User: The target is holo-[acyl-carrier-protein] synthase from Photobacterium profundum.

Target sequence: MAIIGLGTDIADIERVDKVFARSGDAFAERILAPSELVIYHSLKLKARYLAKRFAVKEAASKALGTGIACGVSFQDFIVSNDERGKPLLSLSGKAAELAESMGVKHVHLTLADEKRYAVATVILES

Starting minibinder: GEEEKERIFQRFKRRLDDFARDALRYFQENPGEPALSDLQAEIRREEAAYFTEITAEIRAAEEAAQ

Co-folded model of the target and the binder:
């Protein structure tokens, strides 16, 4: 077992709420993968959902070493939940190609939030 | 003001990045130690401390601006 990558990020839910107020669904469409966008449309607390996904995807892109760049997009990262509500992270597209080339076999996600901030940490393990 | 709050937020983001870089280096230099669960627990402790610190600094900046 080896740790290949580790990334963290923090999102300010208040700032995301302001961006959402100005841009509406356009911001969500830039950040969310199609499956996440379906869930997003059913939610009341859309800004909190967006901030959490934003933090996860930034953290994941840092763990890959690229950031959201070099062909890696926000939609390459898909956040879901297991039966107990534990957040899970899946990779697709360019992000998946890079992870595979790095020898990544397991992706570990932690996501914590409180009133104003969300923090995500992504660990890539072989 | 808003500029001070932005500076505080960006400083905390840099601290998170530094923590992640240092932790990754340590783990790579010490394979098999700590166990993954121990690393995850340490990360959660750092995140909790981080919430406390950034919240306090932001509230202080907001109070100073009134």
């Amino acid at each position: 077992m080896a740790i290949i990558g580790l990334g963290t990020d923090i999102a300010d839910i208040e700032r995301v709420d302001k961006v959402f107020a100005r841009s509406g669904d356009a911001f969500a469409e830039r950040i969310l993968a199609p499956s996440e966008l379906v869930i997003y449309h059913s939610l009341k607390l859309k800004a909190r959902y967006l901030a959490k996904r934003f933090a996860v995807k930034e953290a994941a892109s840092k763990a890959l070493g690229t950031g959201i760049a070099c062909g890696v997009s926000f939609q390459d990262f898909i956040v879901s939940n297991d039966e107990r509500g534990k957040p899970l992270l899946s990779l697709s597209g360019k992000a998946a190609e890079l992870a595979e080339s790095m020898g990544v076999k397991h992706v570990h996600l932690t996501l914590a939030d409180e009133k104003r901030y969300a923090v995500a940490t992504v660990i890539l393990e072989s | 003001g808003e500029e001070e709050k932005e500076r505080i937020f960006q400083r905390f983001k840099r601290r998170l990045d530094d923590f992640a870089r240092d932790a990754l280096r340590y783990f790579q230099e010490n394979p098999g130690e700590p166990a993954l669960s121990d690393l995850q627990a340490e990360i959660r402790r750092e995140e909790a401390a981080y919430f406390t610190e950034i919240t306090a600094e932001i509230r202080a900046a907001e109070e100073a601006a009134q």

Model: Every structure and binding change discussed here is a computer prediction, not a measurement.

User: What does I54Y do to the binder?

Model: Predicted binding is essentially unchanged. In helix 2, I54 rests against target Y117. Tyrosine keeps that contact and adds a hydrogen bond to target D12, but binder F9 trades target Y117 for R15. The gains and losses may cancel, and the starting design remains the current lead.

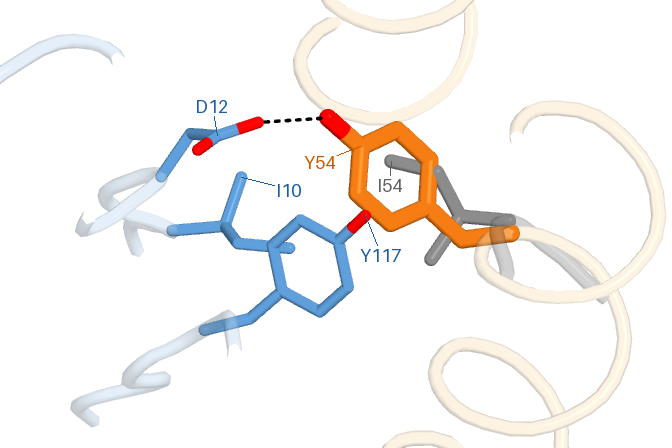
I54Y with target I10, D12 and Y117, showing the old side chain in gray, the new one in orange and target residues in blue. The close-ups each come from a single predicted structure, whose polar contacts are dashed; some don't hold up in repeat predictions, and the text doesn't count them.

User: What about K13F, in helix 1?

Model: Computed binding goes down sharply. K13 forms a salt bridge with target D9, which phenylalanine cannot replace. Losing that charge pair is a plausible cause, although the mutant cannot be placed reliably on the target, so its contacts are unknown.

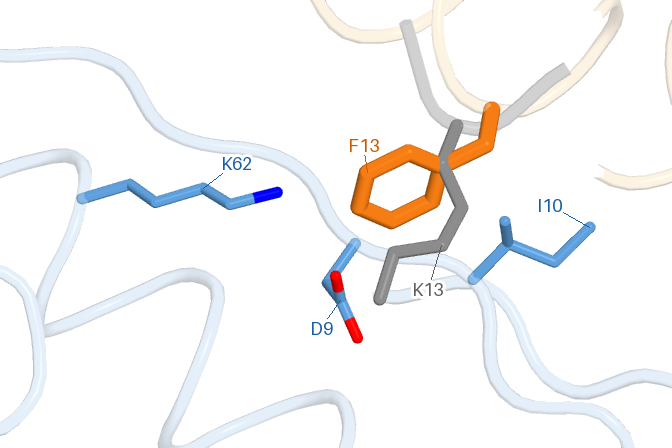
K13F with target D9, I10 and K62.

User: And F9V?

Model: This mutant is predicted to bind more weakly. The F9 ring in helix 1 covers target I10, A11, D12 and Y117, whereas valine only grazes the last two. The bridge from binder K13 to target D9 also disappears. Valine seems to give up the ring's surface while offering nothing in return.

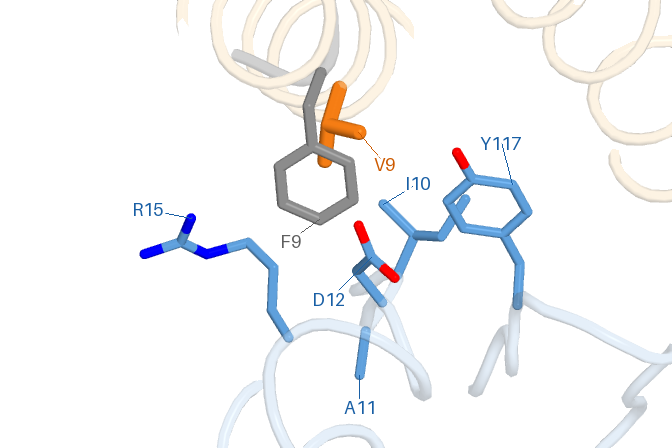
F9V with target I10, A11, D12, R15 and Y117.

User: How does D17T+F27R fare?

Model: Predicted binding is greatly reduced. In the current lead, D17 pairs with target K62, and F27, further along helix 1, brushes target I3. The mutations remove a negative charge and add a positive one, but there is no dependable bound structure to inspect, and neither can be blamed alone.

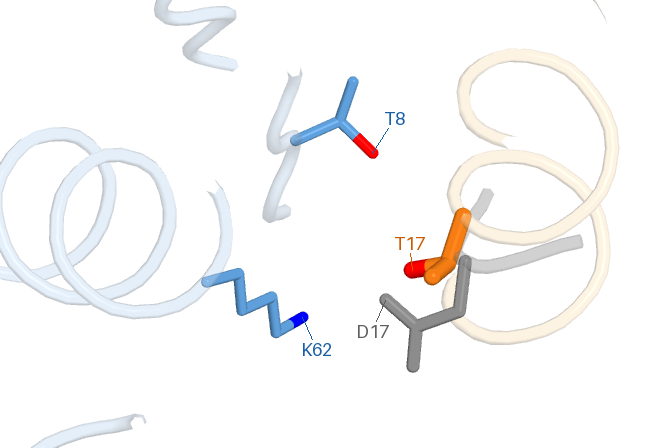
D17T, overlaid on the earlier design's pose, with target T8 and K62.

User: What happens with E6Q+F27D?

Model: The pair is predicted to impair binding. The salt bridge from binder E6 to target R15 becomes a hydrogen bond from neutral glutamine, while D27 meets target I3 and hydrogen-bonds to its backbone. The lost charge pairing may outweigh that gain, but the two effects are not separated.

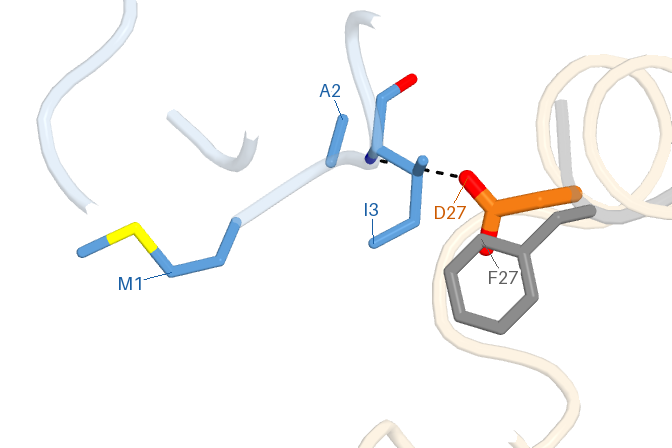
F27D with target M1, A2 and I3.

User: What about F51L, in helix 2?

Model: Computed binding goes up substantially, making this mutant the current lead. Leucine touches the same target residues as phenylalanine: A112, D113, E114, Y117 and V119. The new contacts arise elsewhere, as binder L16 reaches target V119, binder I54 reaches target I10, and binder E47 hydrogen-bonds to the backbone of target T121. Removing the bulky ring may let both helices settle closer to the target's strands.

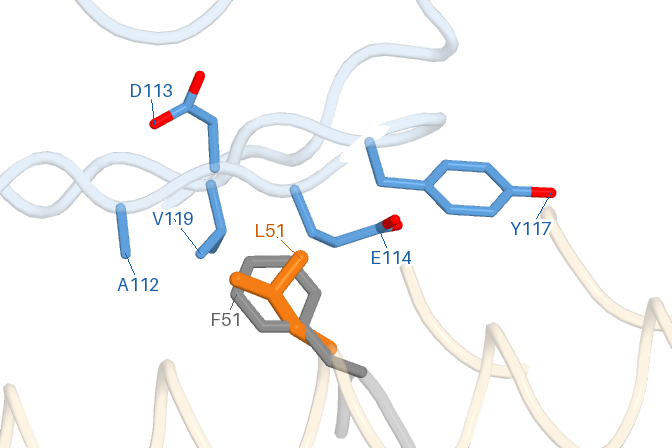
F51L with target A112, D113, E114, Y117 and V119.

User: On top of that, what does I43V+E47Q do?

Model: It is predicted to boost binding, and both mutations join the current lead. The smaller V43 keeps target T110 and T121 but lets go of I123. Q47 retains the hydrogen bonds to target T121 and loses the one to T110. A neutral amide may be easier to bury here than a charged carboxylate, though the benefit cannot be assigned to either mutation.

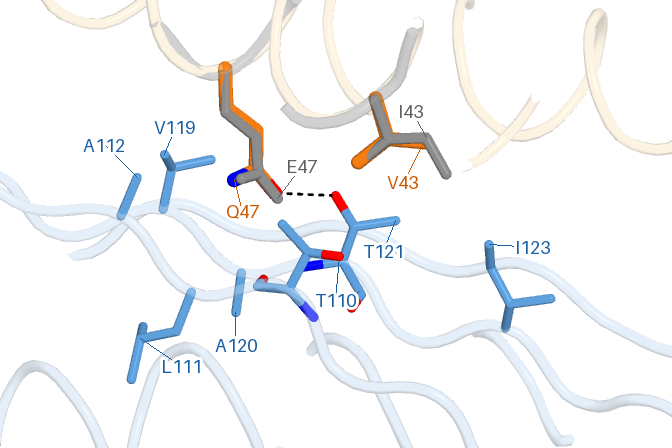
I43V+E47Q with target T110, L111, A112, V119, A120, T121 and I123.

User: And Y50V?

Model: The mutant is predicted to bind more tightly and becomes the current lead. Y50 in helix 2 has no consistent partner on the target. Valine just skims target I10, while binder F27 loses its contact with target I3. These small shifts do not explain the gain.

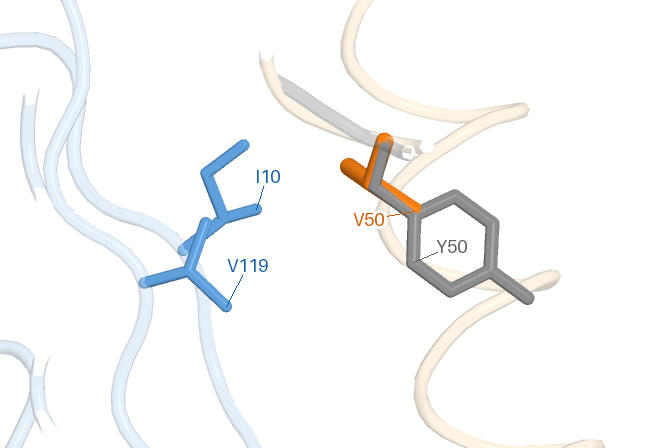
Y50V with target I10 and V119.

User: What does E42L change?

Model: Computed binding stays about level, so the mutation is not kept. Neither glutamate nor leucine at this helix 2 position engages the target consistently, so the added hydrophobic surface appears to go unused. Binder L39 slips away from target L6 without evident cost.

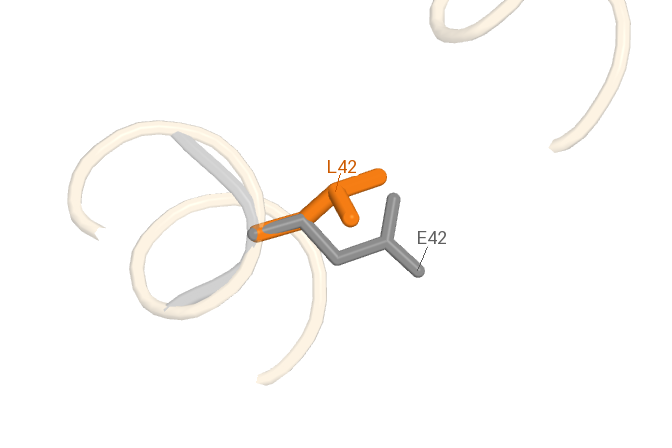
E42L, with no target residue near enough to show.

User: How about D17L?

Model: Predicted binding is about the same, and D17 stays. Leucine gives up the salt bridge to target K62 but lies against that lysine, perhaps compensating through its hydrocarbon stem. The bridge therefore looks dispensable in this design, which cautions against blaming its loss for the D17T+F27R result.

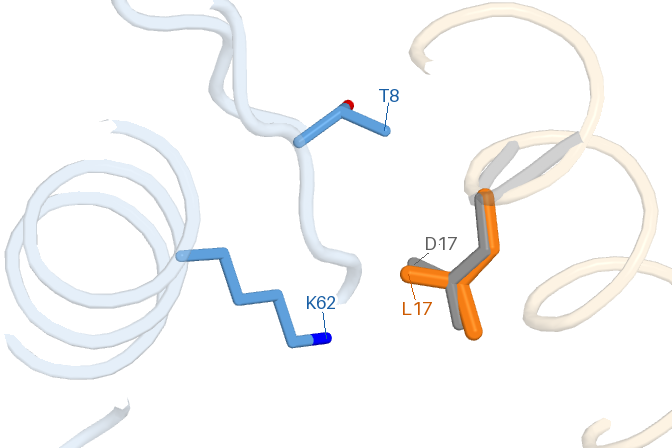
D17L with target T8 and K62.

User: And L39F?

Model: Computed binding hardly moves, so L39 remains. From helix 2, leucine contacts target I3, L6 and I123, and phenylalanine keeps only the latter two. Binder L24 and F27 gain contacts with target I4 and I3 respectively, but binder Q28 loses its hydrogen bond to the target I3 backbone. The patch seems to rearrange without net benefit.

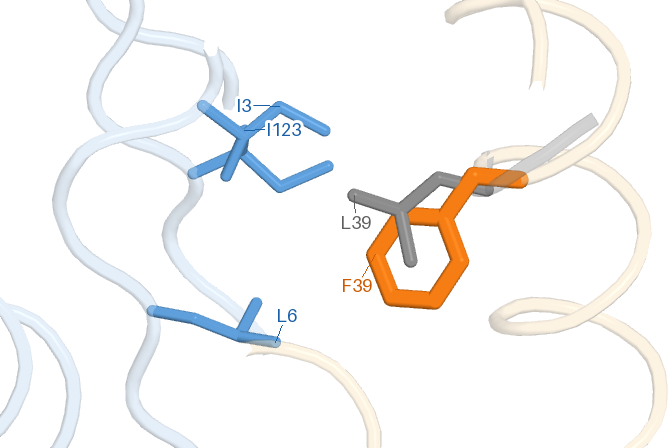
L39F with target I3, L6 and I123.

User: What comes of L51M?

Model: Predicted binding is effectively unchanged, and L51 is retained. Methionine loses target A112 but still meets D113, E114, Y117 and V119. Together with F51L, this suggests that the site suits a medium-sized, nonaromatic hydrophobic side chain better than a phenyl ring.

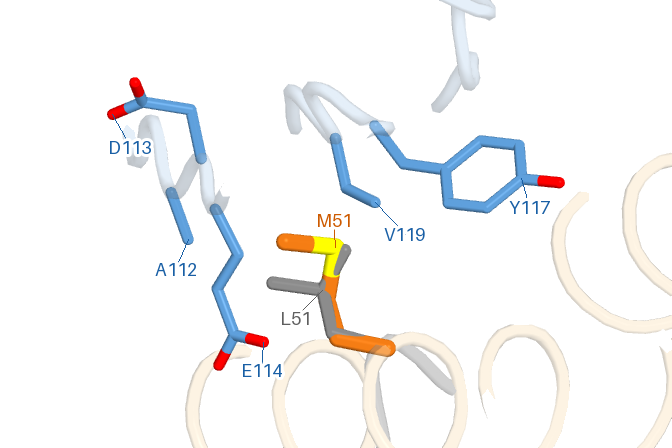
L51M with target A112, D113, E114, Y117 and V119.

User: What about F9E+I54V?

Model: This mutant is predicted to bind about as well as the current lead, and is not carried forward. E9 exchanges the ring's broad contact for a salt bridge to target R15 and a hydrogen bond to target Y117, while sitting near the like-charged target D12. V54 keeps target Y117 but loses I10. The polar gains may offset the lost packing.

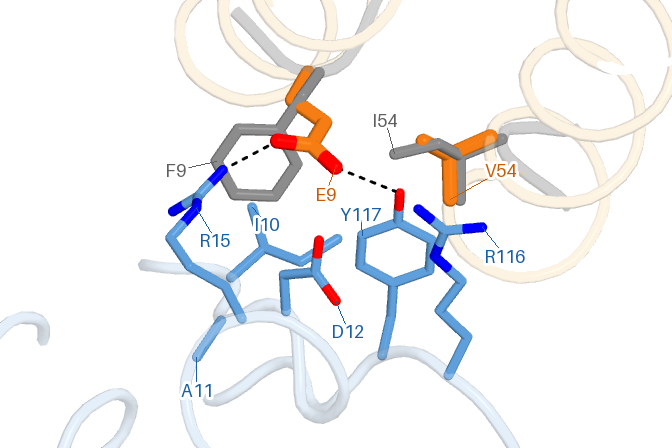
F9E+I54V with target I10, A11, D12, R15, R116 and Y117.

User: How does L16E do?

Model: Computed binding holds roughly steady, and L16 stays. Glutamate in helix 1 still lies along target T8 and I10, though it loses V119. Binder Q47 also moves its backbone hydrogen bond from target T121 to T110. The contacts do not make clear why a charge is tolerated here.

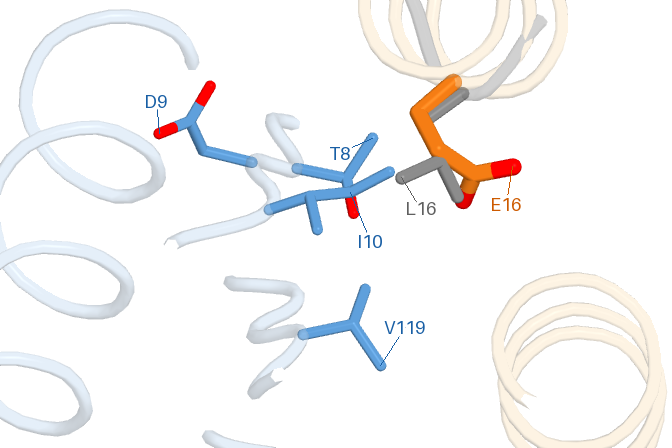
L16E with target T8, D9, I10 and V119.

User: And A61V?

Model: There is no appreciable change in predicted binding, so the current lead stands. Near the end of helix 2, neither alanine nor valine makes lasting contact with the target, which probably leaves the extra bulk with nothing to act on.

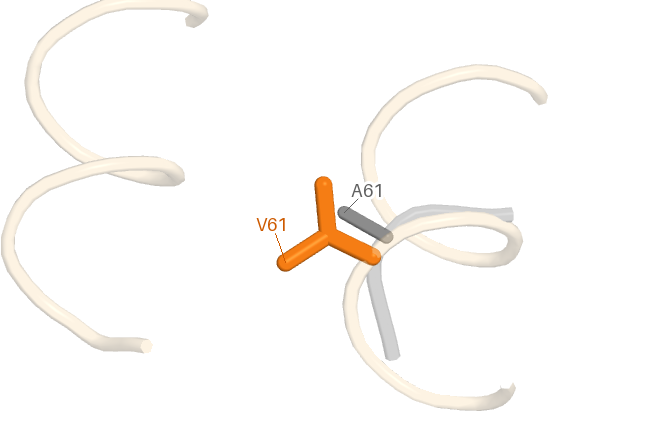
A61V, with no target residue close enough to draw.

User: What does F9D do?

Model: Predicted binding is roughly unchanged, and F9 is kept. Aspartate gives up the ring's packing against target I10, A11, D12 and Y117, and binder K13 loses its bridge to target D9. However, the aspartate forms its own salt bridge with target R15. That may be the compensation valine lacks, although F9V is made in a different background.

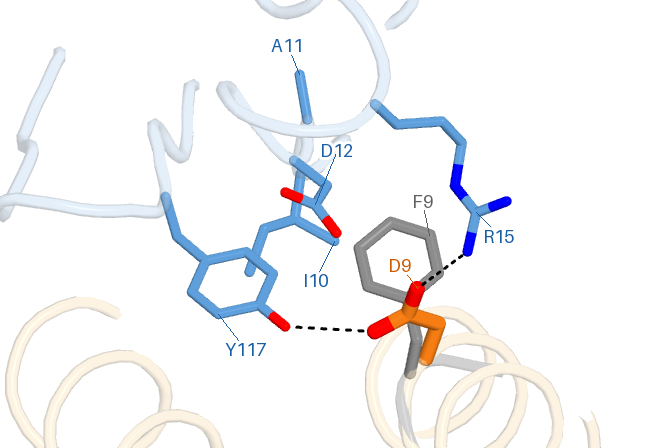
F9D with target I10, A11, D12, R15 and Y117.

User: Which design is best overall, and what does this target want from a binder?

Model: The best carries I43V+E47Q+Y50V+F51L. It is predicted to bind far more tightly than the start, with a confidently modelled interface.

Its sequence is: GEEEKERIFQRFKRRLDDFARDALRYFQENPGEPALSDLQAEVRREQAAVLTEITAEIRAAEEAAQ

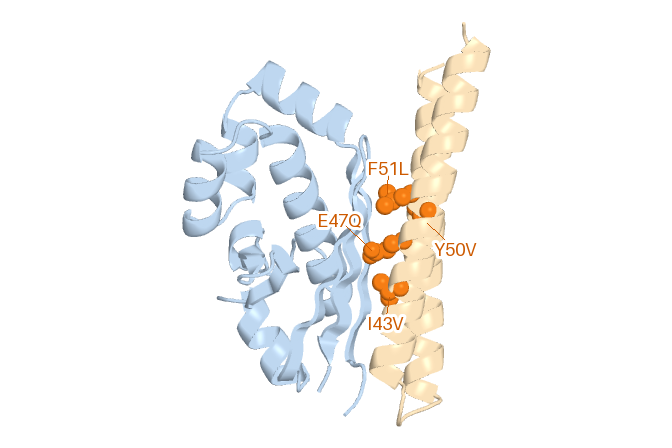
The final complex, with the target in pale blue, the binder in pale orange and side chains that differ from the start as orange spheres.

The predictions favor two helices laying a largely hydrophobic face across the target's strands. In helix 1, binder F9, L16, A20 and L24 cover a strip that includes target I10, T8, L6 and I3. In helix 2, binder L36 and L39 meet target I123, and binder I54 meets target I10 and Y117.

The clearest preference is for leucine or methionine over phenylalanine at binder position 51. Valine is favored over tyrosine at 50, as is the combination of a compact V43 and a neutral, hydrogen-bonding Q47 facing target T121.

Around this core, binder E6, K13, D17 and E62 pair with target R15, D9, K62 and R116 respectively. The predictions favor keeping lysine at binder position 13, whereas 17 accepts leucine and 16 accepts glutamate. Position 9 appears to need either a broad ring or an acid that reaches target R15.

The mutations to avoid are K13F, F9V and the pairs D17T+F27R and E6Q+F27D. Larger rings at binder positions 39 and 54 bring no predicted gain, nor do more hydrophobic side chains at 42 and 61, away from the target.